Student: A loop tryptophan sits beside a greasy stretch of leucine, phenylalanines and methionine in our target, the CxC5 like cysteine cluster associated with KDZ domain-containing protein from Synergistales.

Target: MQETPCCPRFDPEPWDGKTNEWNEKPFLAATMPVLFHMPFPRLVNRTMTRLWQRAQEYSIAPDMEDFLLLVHDPSPWKSRYYLAVTGVHPDLEKDMVTFSGTFICRVFDGPYNDVPKFMAEADAWLRSIDKTPKEHFFFFTTCPRCARIYGHNYMVDFVRV

Starting minibinder: PDIFERIFNETVERIIKDHPGKKDEIESPMYQDLHQKILNFAKEKGSLKILLLFLKIFAKHFL

Predicted structure:
């Protein structure tokens, strides 16, 4: 008997090297504590559930094929989650942010604690093509259970240049 | 052995005992890296309270 995955299989080919030009792209944000960049699993689930439920309540949730959750840690103790949504809602103003600029993607496959290595690899690659990396935002495509089933732990580094 | 390392080892051993079936997870490379960061940080701060607090947070919220 094989386990049934809860996440769709991720195809890295259309993502790696993709350039995204965003103009005030709307996101719903949440901040949570972490320990040395390690998120608390139950708090992650609760935070993601709340973000999605709020997006649905205010009719700004994307279709699932457009699902995008960006993660940025301003410190080893704090993590910010940004759920891409279809628009801005005035009742959510305090939790809304927009992103503008050029975001270039690199796909990595490996363990979560290799993120600093992956960031350095993305930085080096971007500089080799005359781009200046400014900020990294990670999209973790699958949960740990599904990653074990698929044999891949793909993550997409969205780098603002 | 220095006191931070002794208390660290004793505490992790107790955590493993208190969570039957979780030994492999606790000893995984990802959590071993986290534990090393906790130990190093507590030693830098010179605080056994930080060591015990962070290991308690680990046991309560990660396991």

Tutor: Every structure and binding effect here is a model's prediction, not an experimental finding. Each design edits the binder and is compared with the best so far, the reference.

Student: In the binder's fourth helix, I57 touches target F40, and F62 covers target L35 and M38 through P41. I claim I57Y+F62L binds better. Agree?

Tutor: Disagree; predicted binding is worse. Y57 only grazes target L35, and L62 keeps just M38 and F40. Losing the contact between position 57 and F40 may be the cost.

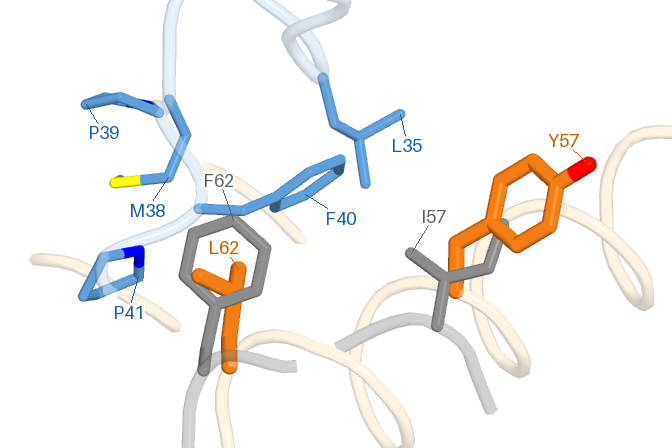
I57Y+F62L near target L35 and M38 through P41, with old side chains gray, new ones orange and target residues blue. Here and below, any dashes link polar atoms that lie close in one sampled model; the text counts only contacts that most of the models share.

Student: In the third helix, M30 touches target M38 and D33 grazes target N113. What's the verdict on M30V+D33S+F62V?

Tutor: Favourable: predicted binding improves, making this the reference. V30 meets target N113, S33 still grazes it, and V62 keeps target M38 and F40. Binder Y31 gains target M38, and binder I57 gains L35. Smaller side chains perhaps let these neighbours settle closer.

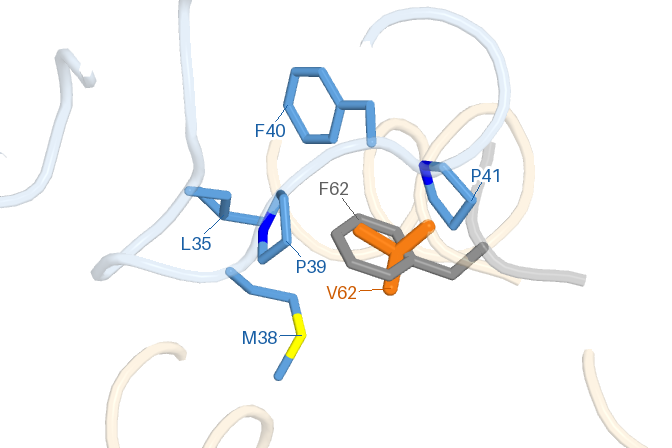
F62V beside target L35 and M38 through P41.

Student: Binder F54 rests against target L35, F36 and W77. Is S33N+F54L+V62F favourable or unfavourable?

Tutor: Unfavourable, as modelled. N33 meets target N113 and F62 recovers its broad footprint, but L54 only brushes target L35 and F36. Binder Y31 and I57 lose their recent gains, so the bulky ring at 62 may displace other packing.

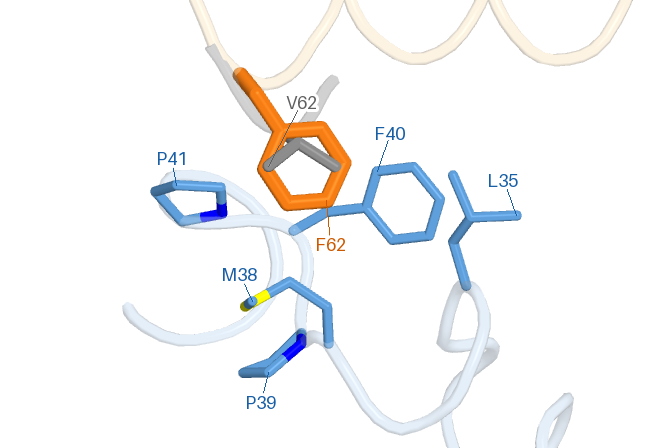
V62F beside target L35 and M38 through P41.

Student: Binder L34 contacts target L35, F36 and M38, while binder I38 contacts F36. Does S33D+L34F+I38F+F54Y beat the reference?

Tutor: No, it is predicted to bind far worse, with no reliable pose. Three enlarged side chains could crowd target F36.

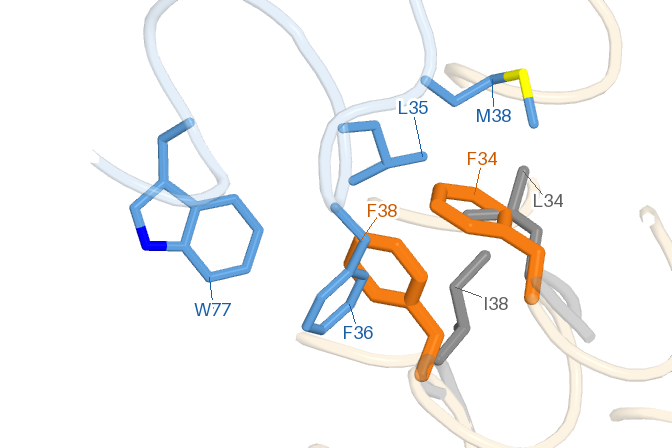
L34F+I38F overlaid on the earlier pose, near target L35, F36, M38 and W77.

Student: Binder K60 makes a backbone hydrogen bond with target R42, and S33 skims N113. Your verdict on S33T+K60E?

Tutor: Neutral; computed binding is about equal, so the reference stays. T33 hydrogen-bonds to target N113, and E60 keeps the R42 bond. A backbone interaction plausibly tolerates reversing the side chain's charge.

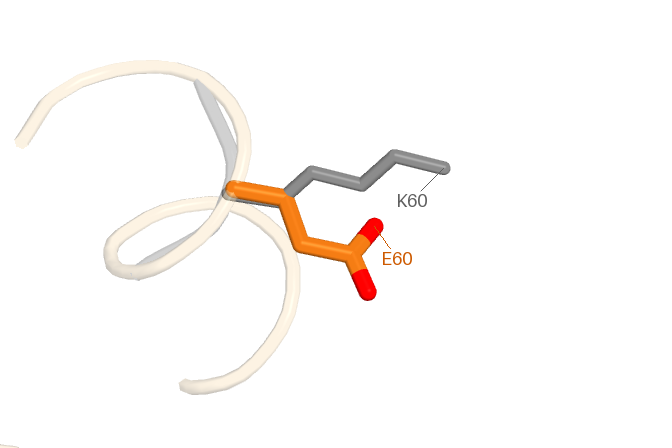
K60E, with no target residue close enough to draw.

Student: Binder H61 lies against target F40, while L34 and F54 share target L35 and F36. Is L34R+F54W+H61A favourable?

Tutor: Strongly unfavourable in the prediction, and the pose is uncertain. Arginine puts charge into an oily patch, a likely penalty, though the other edits may contribute.

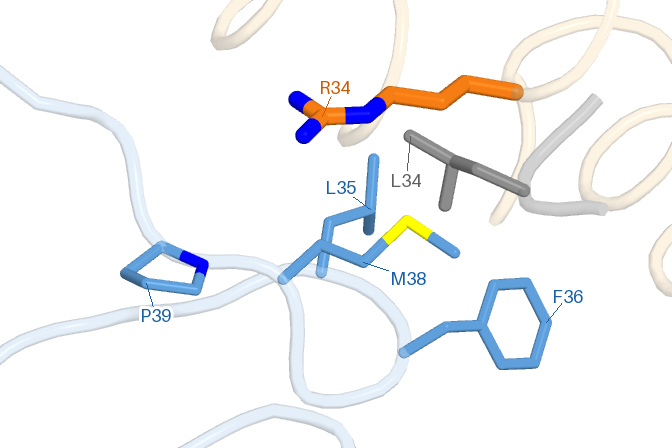
L34R near target L35, F36, M38 and P39.

Student: Binder V30 touches target N113, and K60 holds R42. I claim V30I+K60W is better.

Tutor: Disagree; predicted binding is far worse. I30 adds target M38, but W60 loses the hydrogen bond and scarcely reaches R42, while binder I57 leaves target L35. Tryptophan's bulk may shift the helix end.

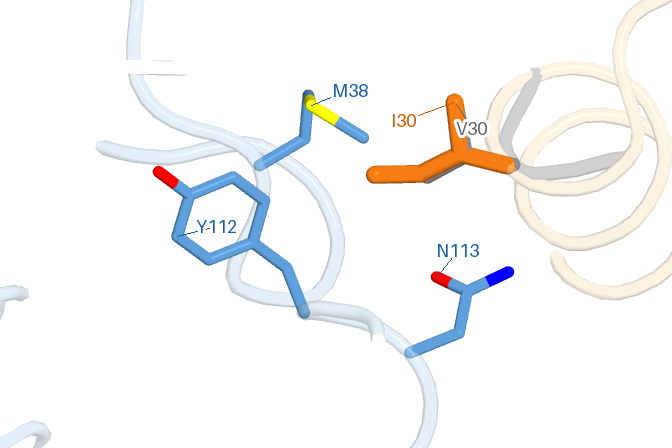
V30I near target M38, Y112 and N113.

Student: Binder K37 leans on target F36, I57 touches L35 and F40, and F58 grazes L35. What about K37Y+F54A+I57Q+F58Y?

Tutor: Very unfavourable, with much weaker predicted binding and no dependable pose. Alanine removes a ring and glutamine adds polarity, probably eroding the nonpolar face.

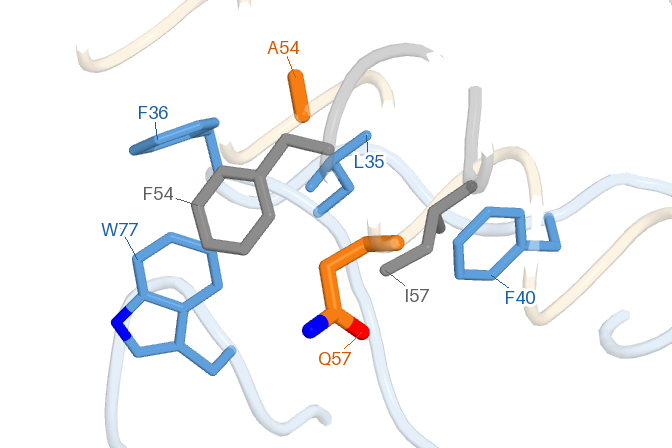
F54A+I57Q near target L35, F36, F40 and W77.

Student: Binder P29, like S33, skims target N113; K37 and F54 both meet target F36. Favourable or unfavourable: P29V+S33D+K37R+F54H?

Tutor: Heavily unfavourable, says the model, which cannot place it confidently. Polar histidine may suit that greasy site poorly, but four edits share the blame.

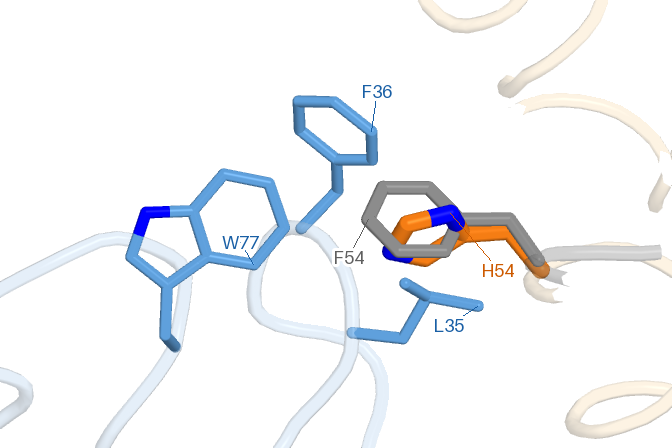
F54H overlaid on the earlier pose, near target L35, F36 and W77.

Student: Binder loop residues P1 and G21 make no steady target contact. I claim P1M+G21D improves binding.

Tutor: Disagree; it is predicted to be far worse, without a trustworthy pose. Contacts don't explain this, which is reason to read other lost poses cautiously.

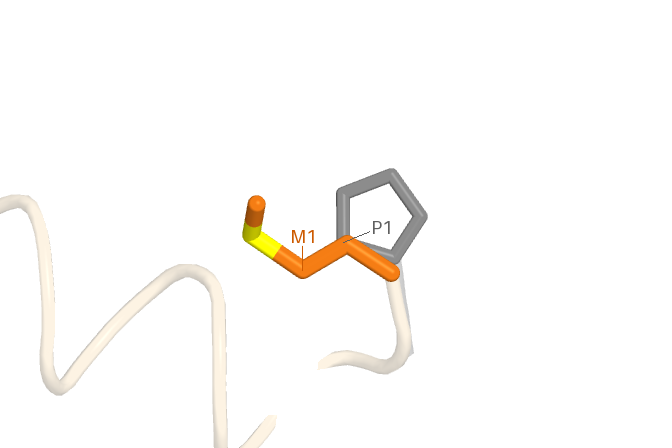
P1M overlaid on the earlier pose, with no target residue close enough to draw.

Student: Binder F41 touches target F36 and W77, F58 brushes L35, and K60 bonds to R42. The verdict on S33Y+F41M+F58P+K60R?

Tutor: Unfavourable: expected binding falls sharply and no clear pose emerges. Proline lacks the backbone hydrogen a helix needs, so F58P is one suspect.

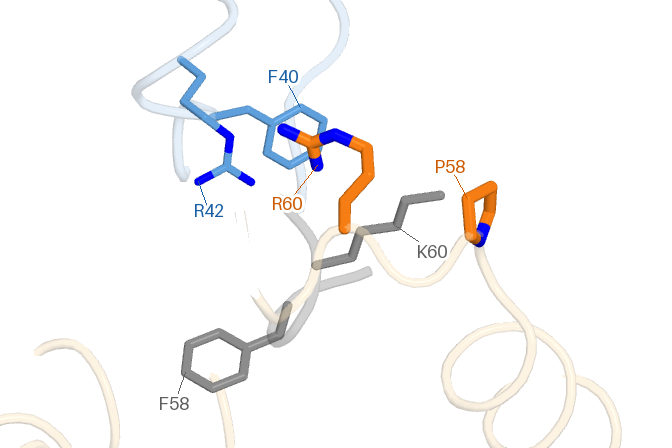
F58P+K60R overlaid on the earlier pose, near target F40 and R42.

Student: Binder L34 and K37 both contact target F36, and K60 reaches R42. Is L34M+K37L+K60M favourable?

Tutor: No, it is far worse in the model, with an unresolved pose. Greasy side chains alone seem insufficient; shape probably matters too.

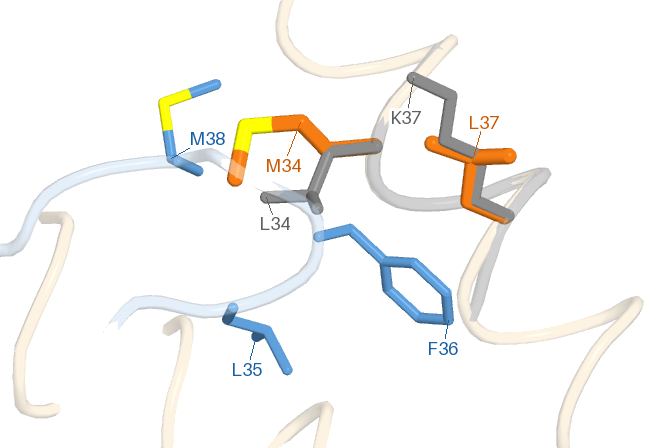
L34M+K37L overlaid on the earlier pose, near target L35, F36 and M38.

Student: At those same F36 contacts, L34M+K37R conserves the chemistry. I claim it binds better.

Tutor: Disagree; predicted binding is far worse, again without a firm pose. Branched leucine and slender lysine may fit closely here, though neither edit is isolated.

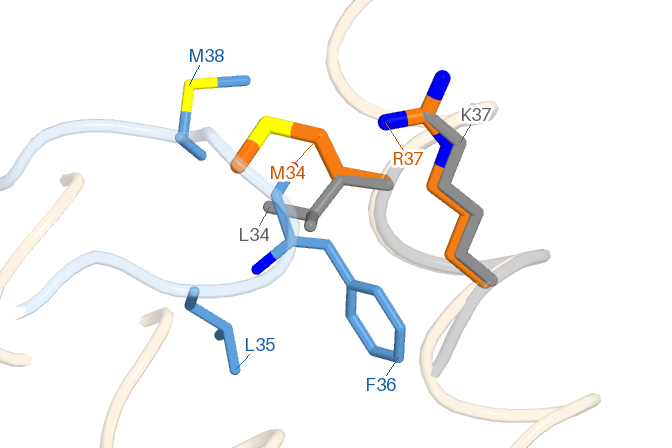
L34M+K37R overlaid on the earlier pose, near target L35, F36 and M38.

Student: Binder F41 meets target F36 and W77, H61 meets F40, and loop residue G46 has no steady partner. Your verdict on S33N+F41W+G46K+H61F?

Tutor: Unfavourable, with weaker predicted binding. W41 and F61 keep those partners, N33 meets target N113, and K46 stays clear. Binder K60 loses its bond to target R42, possibly because the neighbouring ring disturbs it.

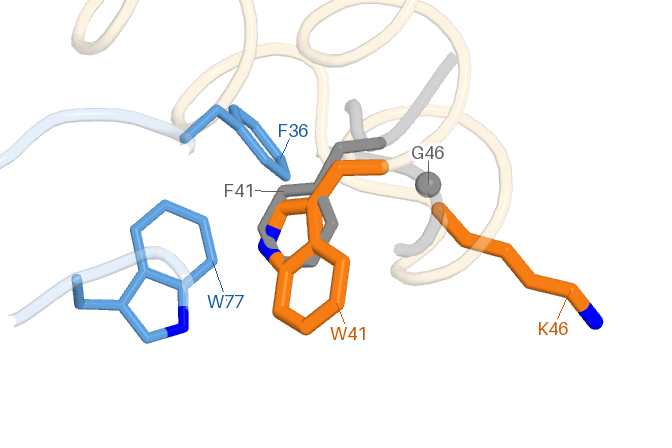
F41W+G46K, with target F36 and W77.

Student: Binder S33 skims target N113, and V62 sits on target M38 and F40. State whether S33A+V62Q is favourable.

Tutor: It is markedly unfavourable as computed, with no convincing pose. Glutamine's amide probably suits those nonpolar partners badly.

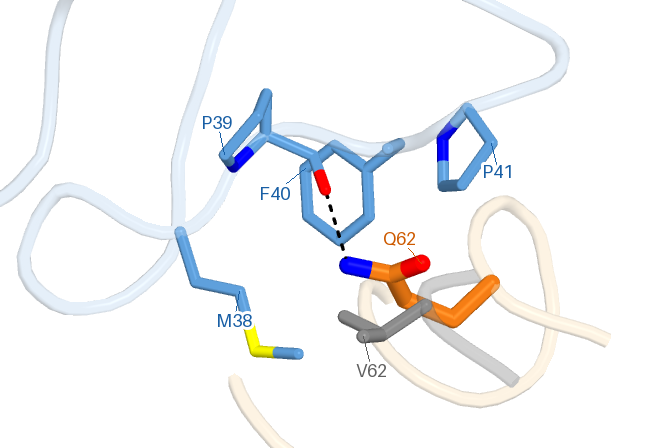
V62Q near target M38 through P41.

Student: Binder V30 touches target N113, and F54 spans L35, F36 and W77. I claim V30M+F54L binds better.

Tutor: Agree, predicted binding improves, and this becomes the reference. M30 reaches both target M38 and N113. L54 touches only target L35, which binder I57 leaves. Methionine's reach may help, although isoleucine had the same partners, so contacts explain little. F54L also appeared in a poorer design, suggesting its companions matter.

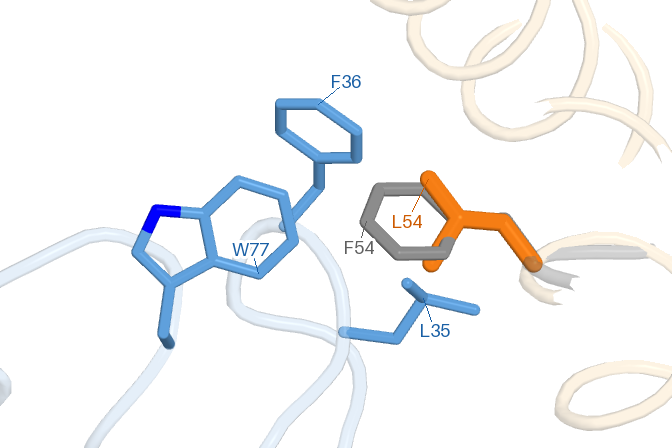
F54L near target L35, F36 and W77.

Student: Binder I3 and E13, in the first helix, have no steady target contact; F41 touches target F36 and W77, and H61 touches F40. The verdict on I3K+E13D+F41Y+H61Q?

Tutor: Favourable: modelled binding improves, giving a new reference. Y41 and Q61 keep the same partners, while K3 and D13 stay off the interface. Polar tips might suit the patch's edges, but the contacts don't reveal which edit helps.

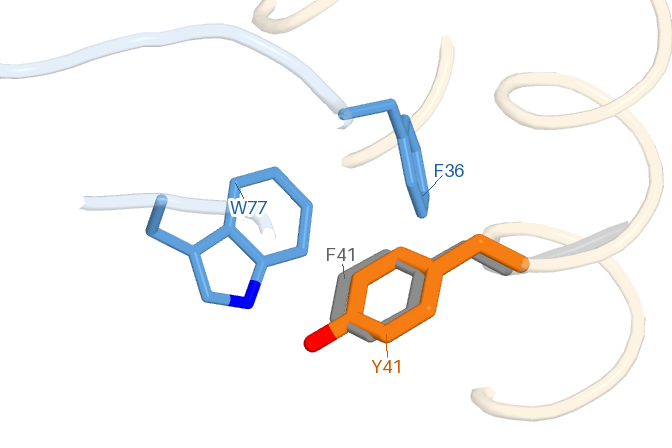
F41Y beside target F36 and W77.

Student: Binder L54 touches target L35, Q61 and V62 share target F40, and K56 has no steady partner. Is L54F+K56E+Q61F+V62F favourable or unfavourable?

Tutor: Unfavourable, and by a wide predicted margin. F54 regains target F36 and W77, F61 keeps F40, F62 spreads over L35 and M38 through P41, and E56 stays clear. Broader contact need not mean better fit; adjacent rings may crowd the helix end.

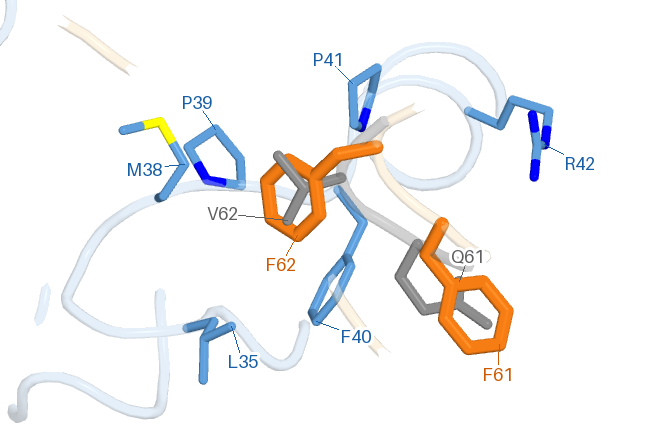
Q61F+V62F near target L35 and M38 through R42.

Student: Which design is best overall?

Tutor: The one carrying I3K+E13D+D33S+F41Y+F54L+H61Q+F62V, with methionine restored at 30. It is predicted to bind far better than the start, through a confidently modelled interface.

Final binder: PDKFERIFNETVDRIIKDHPGKKDEIESPMYQSLHQKILNYAKEKGSLKILLLLLKIFAKQVL

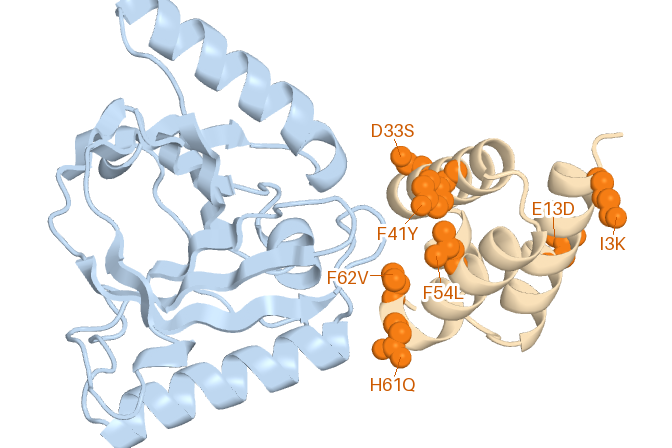
The final complex, with the target pale blue, the binder pale orange and side chains differing from the start as orange spheres.

Student: So what does this target want?

Tutor: The predictions favour a closely fitted, mostly nonpolar face over its L35 to F40 loop. Binder L34, K37 and I38 surround target F36 and are best kept, since every design altering them loses its pose, though always with several edits. Position 41 suits an aromatic, tyrosine in the best design, against target F36 and W77. Binder M30 and Y31 cover target M38, and leucine at 54 suffices against target L35.

Around target F40, the predictions favour isoleucine at 57, glutamine at 61 and a small hydrophobe, valine, at 62. At 60, lysine or glutamate preserves the backbone bond to target R42. They argue against charge at 34, proline within the fourth helix, polarity at 62, and large rings at 60 to 62 added merely to touch more target.